# Tracing a minibinder's interface with a Spo0E-like protein

The target was a Spo0E-like sporulation regulatory protein from Bacillaceae, with the sequence: MGKASKEPIEQFRYIKKRIHMLNQVVESMEEEEVDINDLQHLTEMITQLQIKLARFKKDWESYK

The starting design was an 85-residue minibinder: QNNKKLIKALKIILEFIEEKLEDDDEDDAEDVVYFILNFANLFKKKFDKEFVEMLEEFAKELEKGGKKAAPELIKIIKEYIKKNQ

Co-folded model of the target and the binder:
């Protein structure tokens, strides 16, 4: 999917799926055992999603 | 045993992997690799050590070989879900 669909609806569905996955990850973490390493891994997952959103935003801006 | 949430997360991740590996793009493989690696590390104490090692190894193979490594990764995840449902 690197050069996956540039159609906004498909890109938005991708965003929804990624957020759904992150929610399941967070819901599976035990509140009493979360540490700095866990936070680092979660941060990395969120950063990867942010990078994807930035690319989608550029695509949508090019459509005018 | 307590891992119902974790199994649910695995099922959702499996759907993502299957969707992205049907696409013929290597950038999707990178997304899958990094997500799986972070997921495996977050929960390595909750999973069987052998399962975590297989996830990490196949994520690396996926990065190197693209979608050709994907069927075995999918199989490993499906078998784990079936056993632990």
């Amino acid at each position: 999917m690197g050069k996956a669909s540039k159609e906004p609806i498909e890109q938005f569905r991708y965003i929804k799926k990624r957020i759904h996955m992150l929610n399941q990850v967070v819901e599976s973490m035990e509140e009493e055992e979360v540490d700095i390493n866990d936070l680092q891994h979660l941060t990395e997952m969120i950063t990867q999603l942010q990078i994807k959103l930035a690319r989608f935003k550029k695509d949508w801006e090019s459509y005018k | 045993q307590n891992n119902k949430k974790l199994i649910k997360a695995l099922k959702i991740i499996l759907e993502f992997i299957e969707e992205k590996l049907e696409d013929d793009d290597e950038d999707d493989a990178e997304d899958v690799v990094y997500f799986i690696l972070n997921f495996a590390n977050l929960f390595k104490k909750k999973f069987d050590k052998e399962f975590v090692e297989m996830l990490e190894e196949f994520a690396k193979e996926l990065e190197k070989g693209g979608k050709k490594a994907a069927p075995e990764l999918i199989k490993i995840i499906k078998e784990y879900i079936k056993k632990n449902q």

The site lay mostly on the target's helices. Met21, Val25, Met29 and Met45 formed a hydrophobic patch, bordered by Tyr14, Lys17, Arg18, Gln24, Ser28, His41 and Lys52. The binder faced it with its first two helices.

All structures and outcomes here came from computation, not experiment. Each variant was compared with the baseline, the best design up to that point.

## 1. K5R and F35Y

The K5R/F35Y variant was predicted to perform far worse than the baseline. Binder Lys5 had hydrogen-bonded to target Ser28, and binder Phe35 had rested on Met21, Val25 and Met45. The variant could not be placed reliably. A tyrosine hydroxyl may be costly in that nonpolar patch, but K5R could also have contributed.

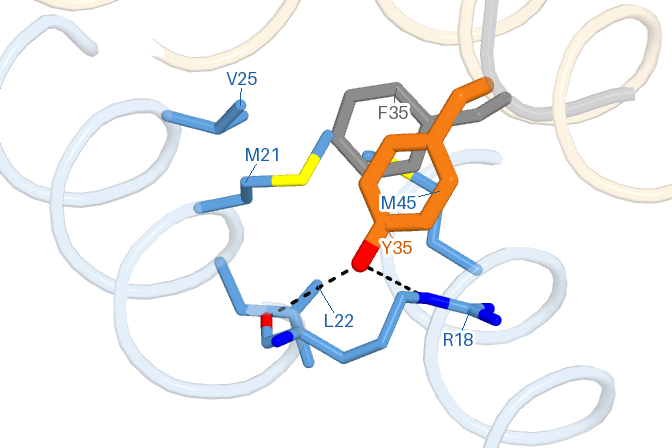
F35Y near target Met21, Val25 and Met45, with the old side chain gray, the new one orange and target residues blue. Only one of the repeated predictions is pictured each time, with dashes for its possible hydrogen bonds; the text goes by what most predictions agree on, which may be fewer bonds.

## 2. A9E and D25S

With A9E and D25S, modelled binding suffered badly. Binder Ala9 had touched target Gln24, while the binder's loop residue Asp25 had contacted Lys3 and Ala4. No dependable binding geometry emerged, so either a charge near the hydrophobic patch or the altered loop might have been responsible.

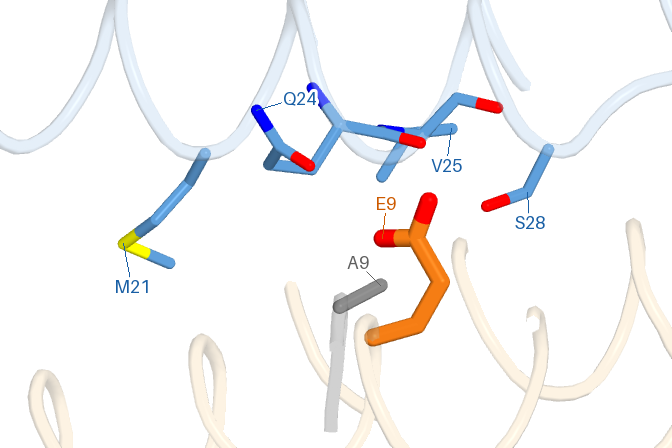
A9E, laid onto the earlier design's pose, near target Met21, Gln24, Val25 and Ser28.

## 3. N41E

Incorporating N41E was predicted to boost affinity. Binder residue 41 lay against target His41 before and after, and binder Lys46 gained a salt bridge to target Glu33. Glutamate favors helices more than asparagine and may complement histidine, though the contacts did not settle the cause. N41E entered the baseline.

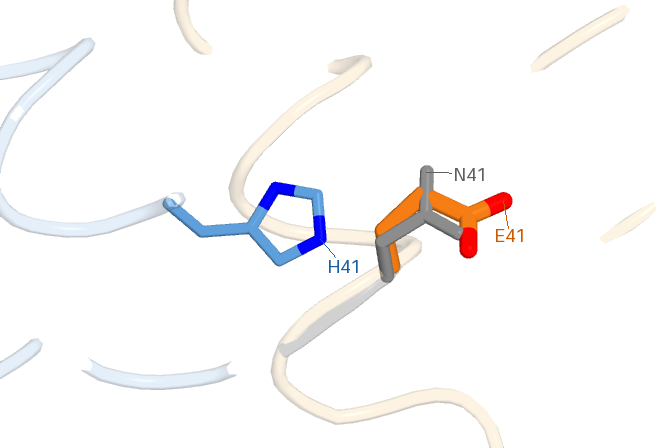
N41E beside target His41.

## 4. E26F and F39N

The E26F/F39N variant fell far below the baseline in the predictions. Binder Glu26 had made no lasting target contact, whereas binder Phe39 had leaned on Val25. The variant's placement was uncertain. Asparagine plausibly removed useful hydrophobic bulk, although E26F was not cleared of blame.

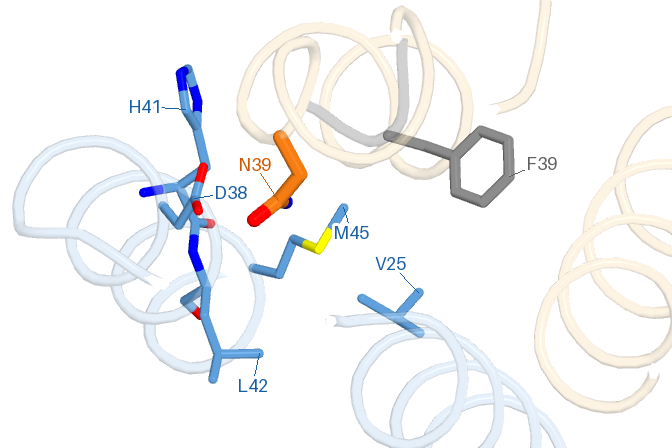
F39N, laid onto the earlier design's pose, near target Val25, Leu42 and Met45.

## 5. F16W and E72K

With F16W and E72K, computed binding improved. Binder Phe16 had contacted target Tyr14, Arg18 and Met21; tryptophan contacted Lys17, Arg18 and Met21. Its broader ring may suit these long side chains. Binder residue 72 stayed out of contact, making F16W the likelier but unproven contributor. Both mutations were carried forward.

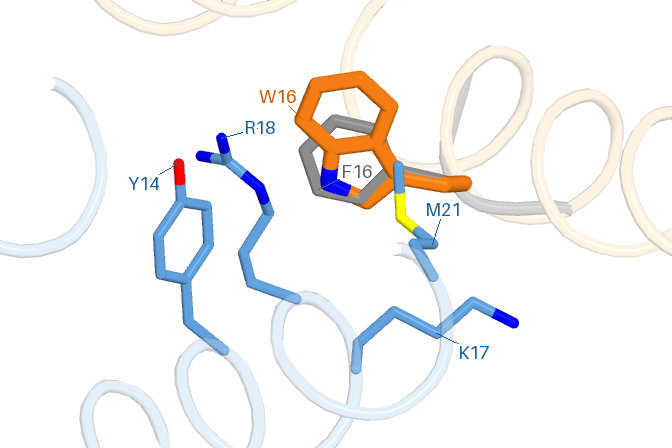
F16W among target Tyr14, Lys17, Arg18 and Met21.

## 6. L42F and F43Y

Introducing L42F and F43Y was expected to reduce affinity sharply. Binder Leu42 had met target Met29, Asp38 and His41, and binder Phe43 had covered Val25, Ser28 and Met29. The variant yielded no trustworthy complex. Both side chains grew, perhaps beyond the room available.

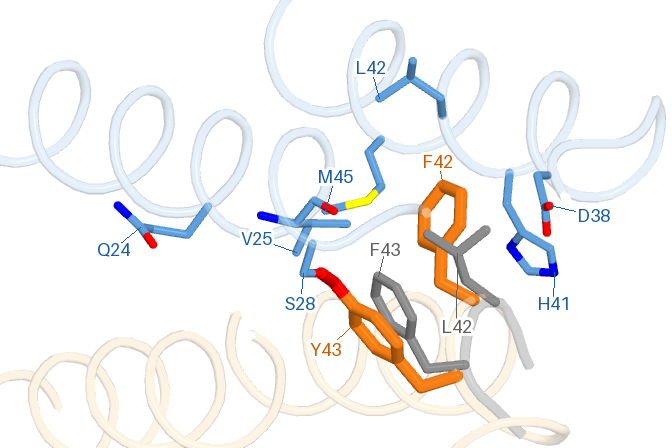
L42F and F43Y near target Val25, Ser28, Asp38 and His41.

## 7. Y34F and F43R

Against the target, the Y34F/F43R variant was predicted to fare much worse than the baseline. Without its hydroxyl, binder residue 34 lost a hydrogen bond to the backbone of target Glu44 but still touched Gln48. Binder Arg43 only grazed Ser28 and Met29, abandoning Val25. Replacing a nonpolar ring with a charge there seemed the greater cost, though neither mutation was isolated.

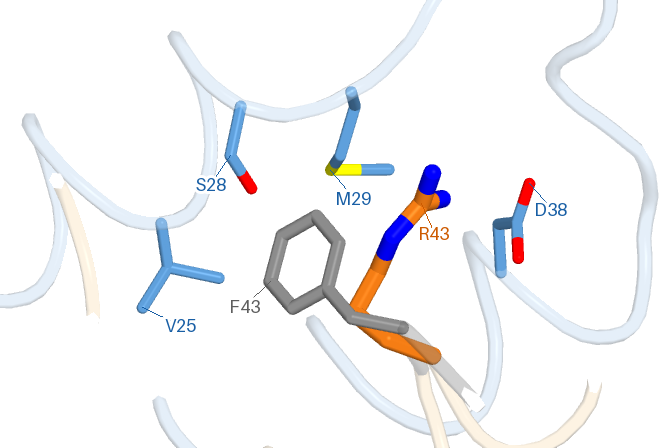
F43R near target Val25, Ser28 and Met29.

## 8. I12S and L42I

With I12S and L42I, predicted binding improved. Binder Ile12 had touched target His20, Met21 and Gln24; serine kept Met21 and hydrogen-bonded to Gln24. Binder Ile42 retained Met29 and His41 but left Asp38.

Nearby, binder Ile13 reached target Met21 and the backbone of binder Lys8 bonded to Gln24, although binder Glu15 lost its salt bridge to Lys17. The smaller serine may have let the first helix settle differently. The credit could not be divided, and both mutations joined the baseline.

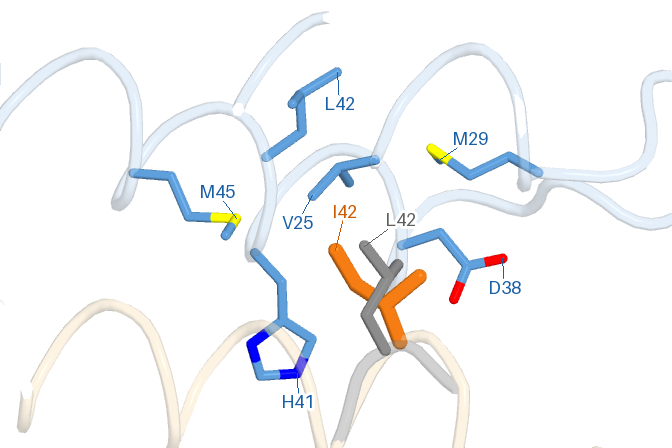
L42I near target Met29, Asp38 and His41.

## 9. A9L and D27E

Incorporating A9L and D27E left expected affinity about the same. Binder Ala9 had only brushed target Gln24, whereas leucine rested on Gln24 and Val25. Binder Glu27 formed salt bridges to Lys52 and Arg55 that the shorter aspartate had not. The loss of binder Lys8's bond to Gln24 may have offset these gains. Neither mutation was kept.

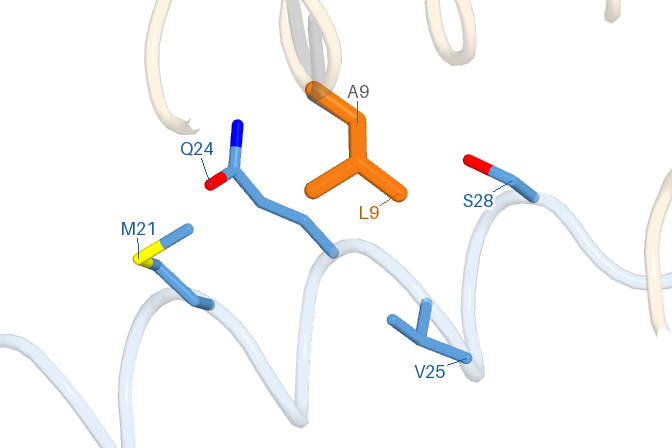
A9L near target Gln24 and Val25.

## 10. Q1N and E22K

The Q1N/E22K variant performed on par with the baseline in the model. Both positions lay in binder loops and held no persistent target contact before or after, which probably explained why even a charge reversal mattered little. The baseline stood.

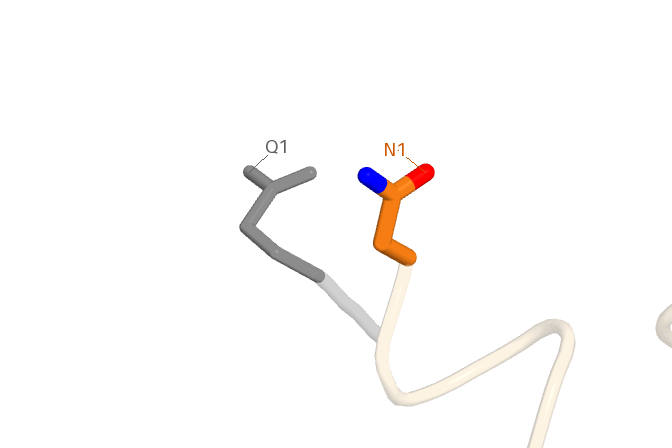
Q1N, with the old binder laid onto the new pose and no target residue close enough to draw.

## 11. N3H

With N3H, modelled binding was essentially unaffected. Neither asparagine nor histidine at this position in the binder's first helix engaged the target, and the mutation was not adopted.

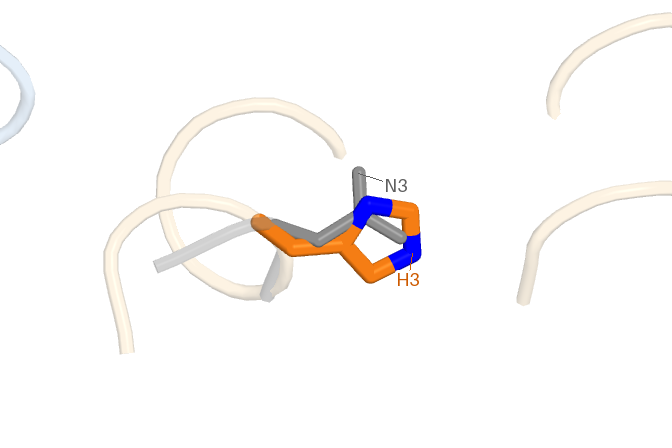
N3H, with no target residue close enough to draw.

## 12. A9L

Incorporating A9L alone was not predicted to alter affinity appreciably. Binder Leu9 again reached target Gln24 and Val25, and binder Lys8 again lost its backbone bond to Gln24. That trade therefore followed from the leucine itself, whose added contact brought no net advantage. Alanine stayed.

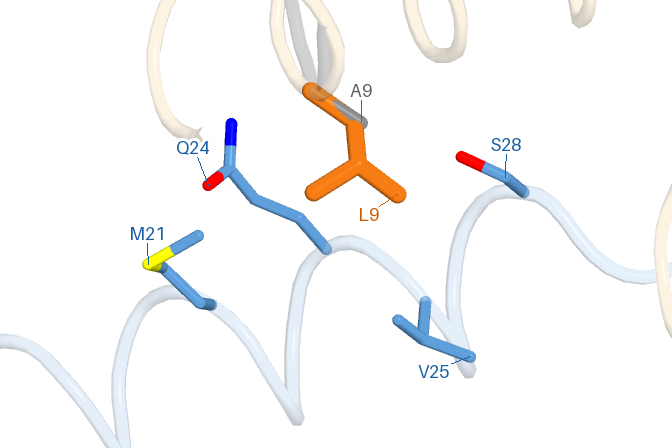
A9L near target Met21, Gln24, Val25 and Ser28.

## 13. D31E and E41P

The D31E/E41P variant was predicted to do far worse than the baseline. Binder Glu31 preserved aspartate's hydrogen bond to target Tyr14 and salt bridges to Arg18 and Lys52, and added a bond to Gln48. Binder Pro41 still touched His41, so local contacts did not explain the drop, though the first helix lost bonds to target Gln24 and Glu27. Proline lacks the amide hydrogen a helix needs, making E41P the likelier culprit.

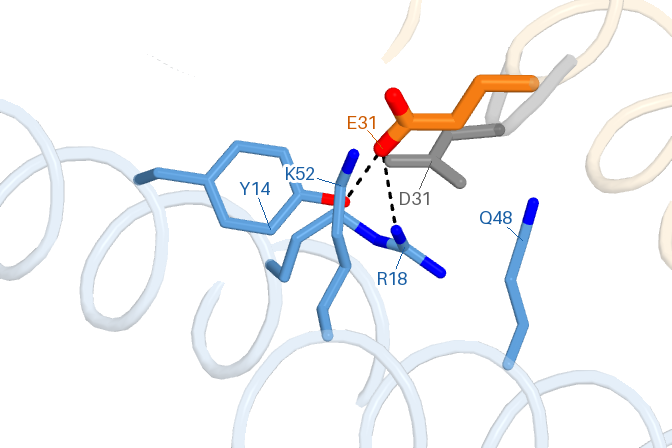
D31E among target Tyr14, Arg18, Gln48 and Lys52.

## 14. F35P

With F35P, computed binding suffered severely. Binder Phe35 had spanned target Met21, Val25 and Met45; proline only skimmed Arg18 and Met45. This single mutation showed that the position mattered, probably through both lost hydrophobic coverage and distortion of the second helix.

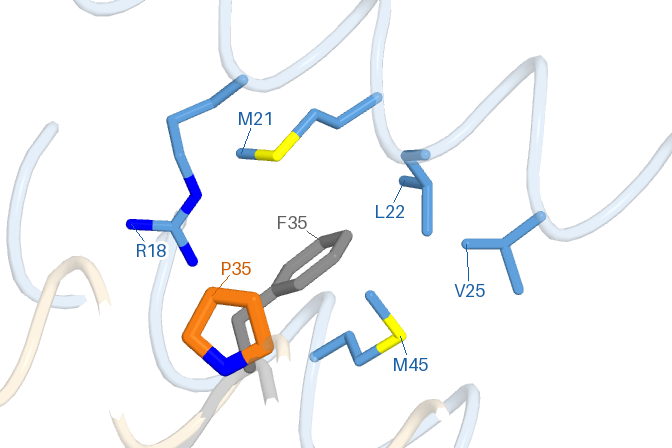
F35P near target Arg18, Met21, Val25 and Met45.

## 15. K8D and D27E

Introducing K8D and D27E left predicted affinity roughly unchanged. Binder residue 8 kept its bond to target Gln24, which used the backbone and so did not require lysine. Binder Glu27 gained a salt bridge to Arg55, while binder Ile13 lost Met21. Exposed salt bridges compete with water and often add little. The baseline was retained.

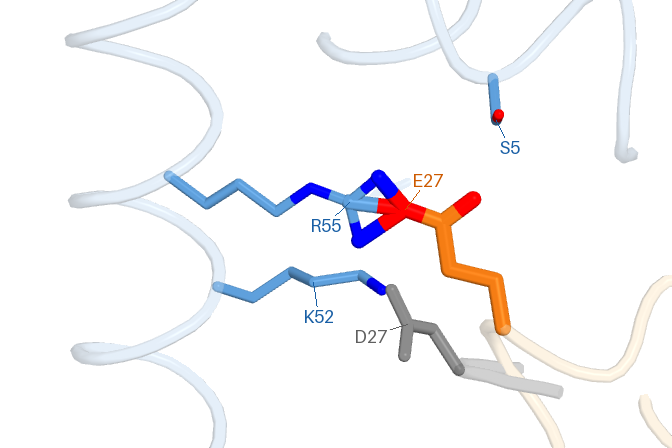
D27E near target Lys52 and Arg55.

## 16. N2R and D31I

The N2R/D31I variant performed far below the baseline in the predictions. Binder Arg2 lost asparagine's hydrogen bond to target Glu30. Binder Ile31 made only glancing contact with Tyr14, Arg18 and Lys52, where aspartate had supplied a hydrogen bond and salt bridges. Removing the negative charge from this basic cluster was probably the larger loss, although the mutations were not separated.

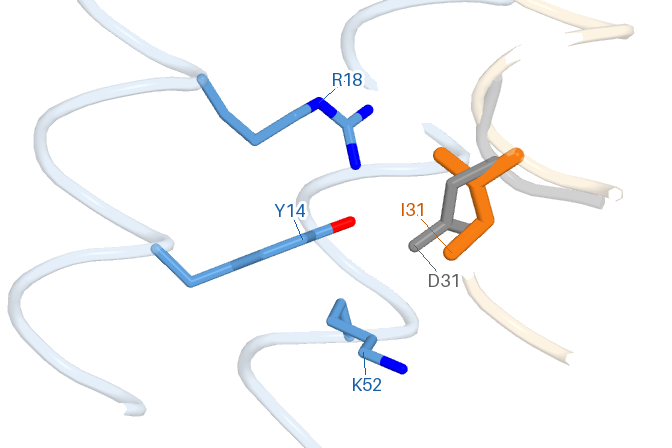
D31I near target Tyr14, Arg18 and Lys52.

## The final design

The best design was variant 8, carrying I12S, F16W, N41E, L42I and E72K: QNNKKLIKALKSILEWIEEKLEDDDEDDAEDVVYFILNFAEIFKKKFDKEFVEMLEEFAKELEKGGKKAAPKLIKIIKEYIKKNQ

It was predicted to bind far better than the starting design, with a confidently modelled interface.

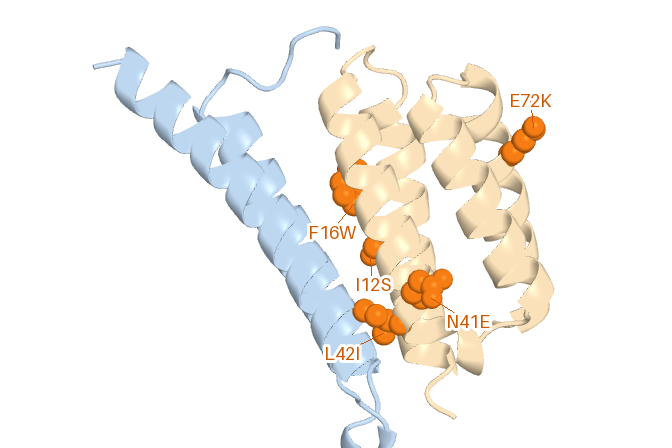
The final complex, with the target pale blue, the binder pale orange and side chains that differ from the start as orange spheres.

## What the target wants from a binder

The predictions favored nonpolar coverage of target Met21, Val25, Met29 and Met45, supplied by binder Phe35, Ile42 and Phe43. Binder Trp16 extended that coverage toward target Tyr14 and Arg18. At the polar rim, they favored an acidic binder residue 31 facing Tyr14, Arg18 and Lys52, glutamate at 41 beside His41, and a small hydrogen-bonding residue at 12 near Gln24. Of the retained mutations, only N41E was tested alone.

The predictions argued against proline in the second helix and, from paired mutations only, against added polarity at binder positions 9, 35, 39 and 43, a ring at 42, or a nonpolar residue at 31. Leucine at 9, extra salt bridges from 27 and changes at positions 1, 3 and 22 offered no computed gain.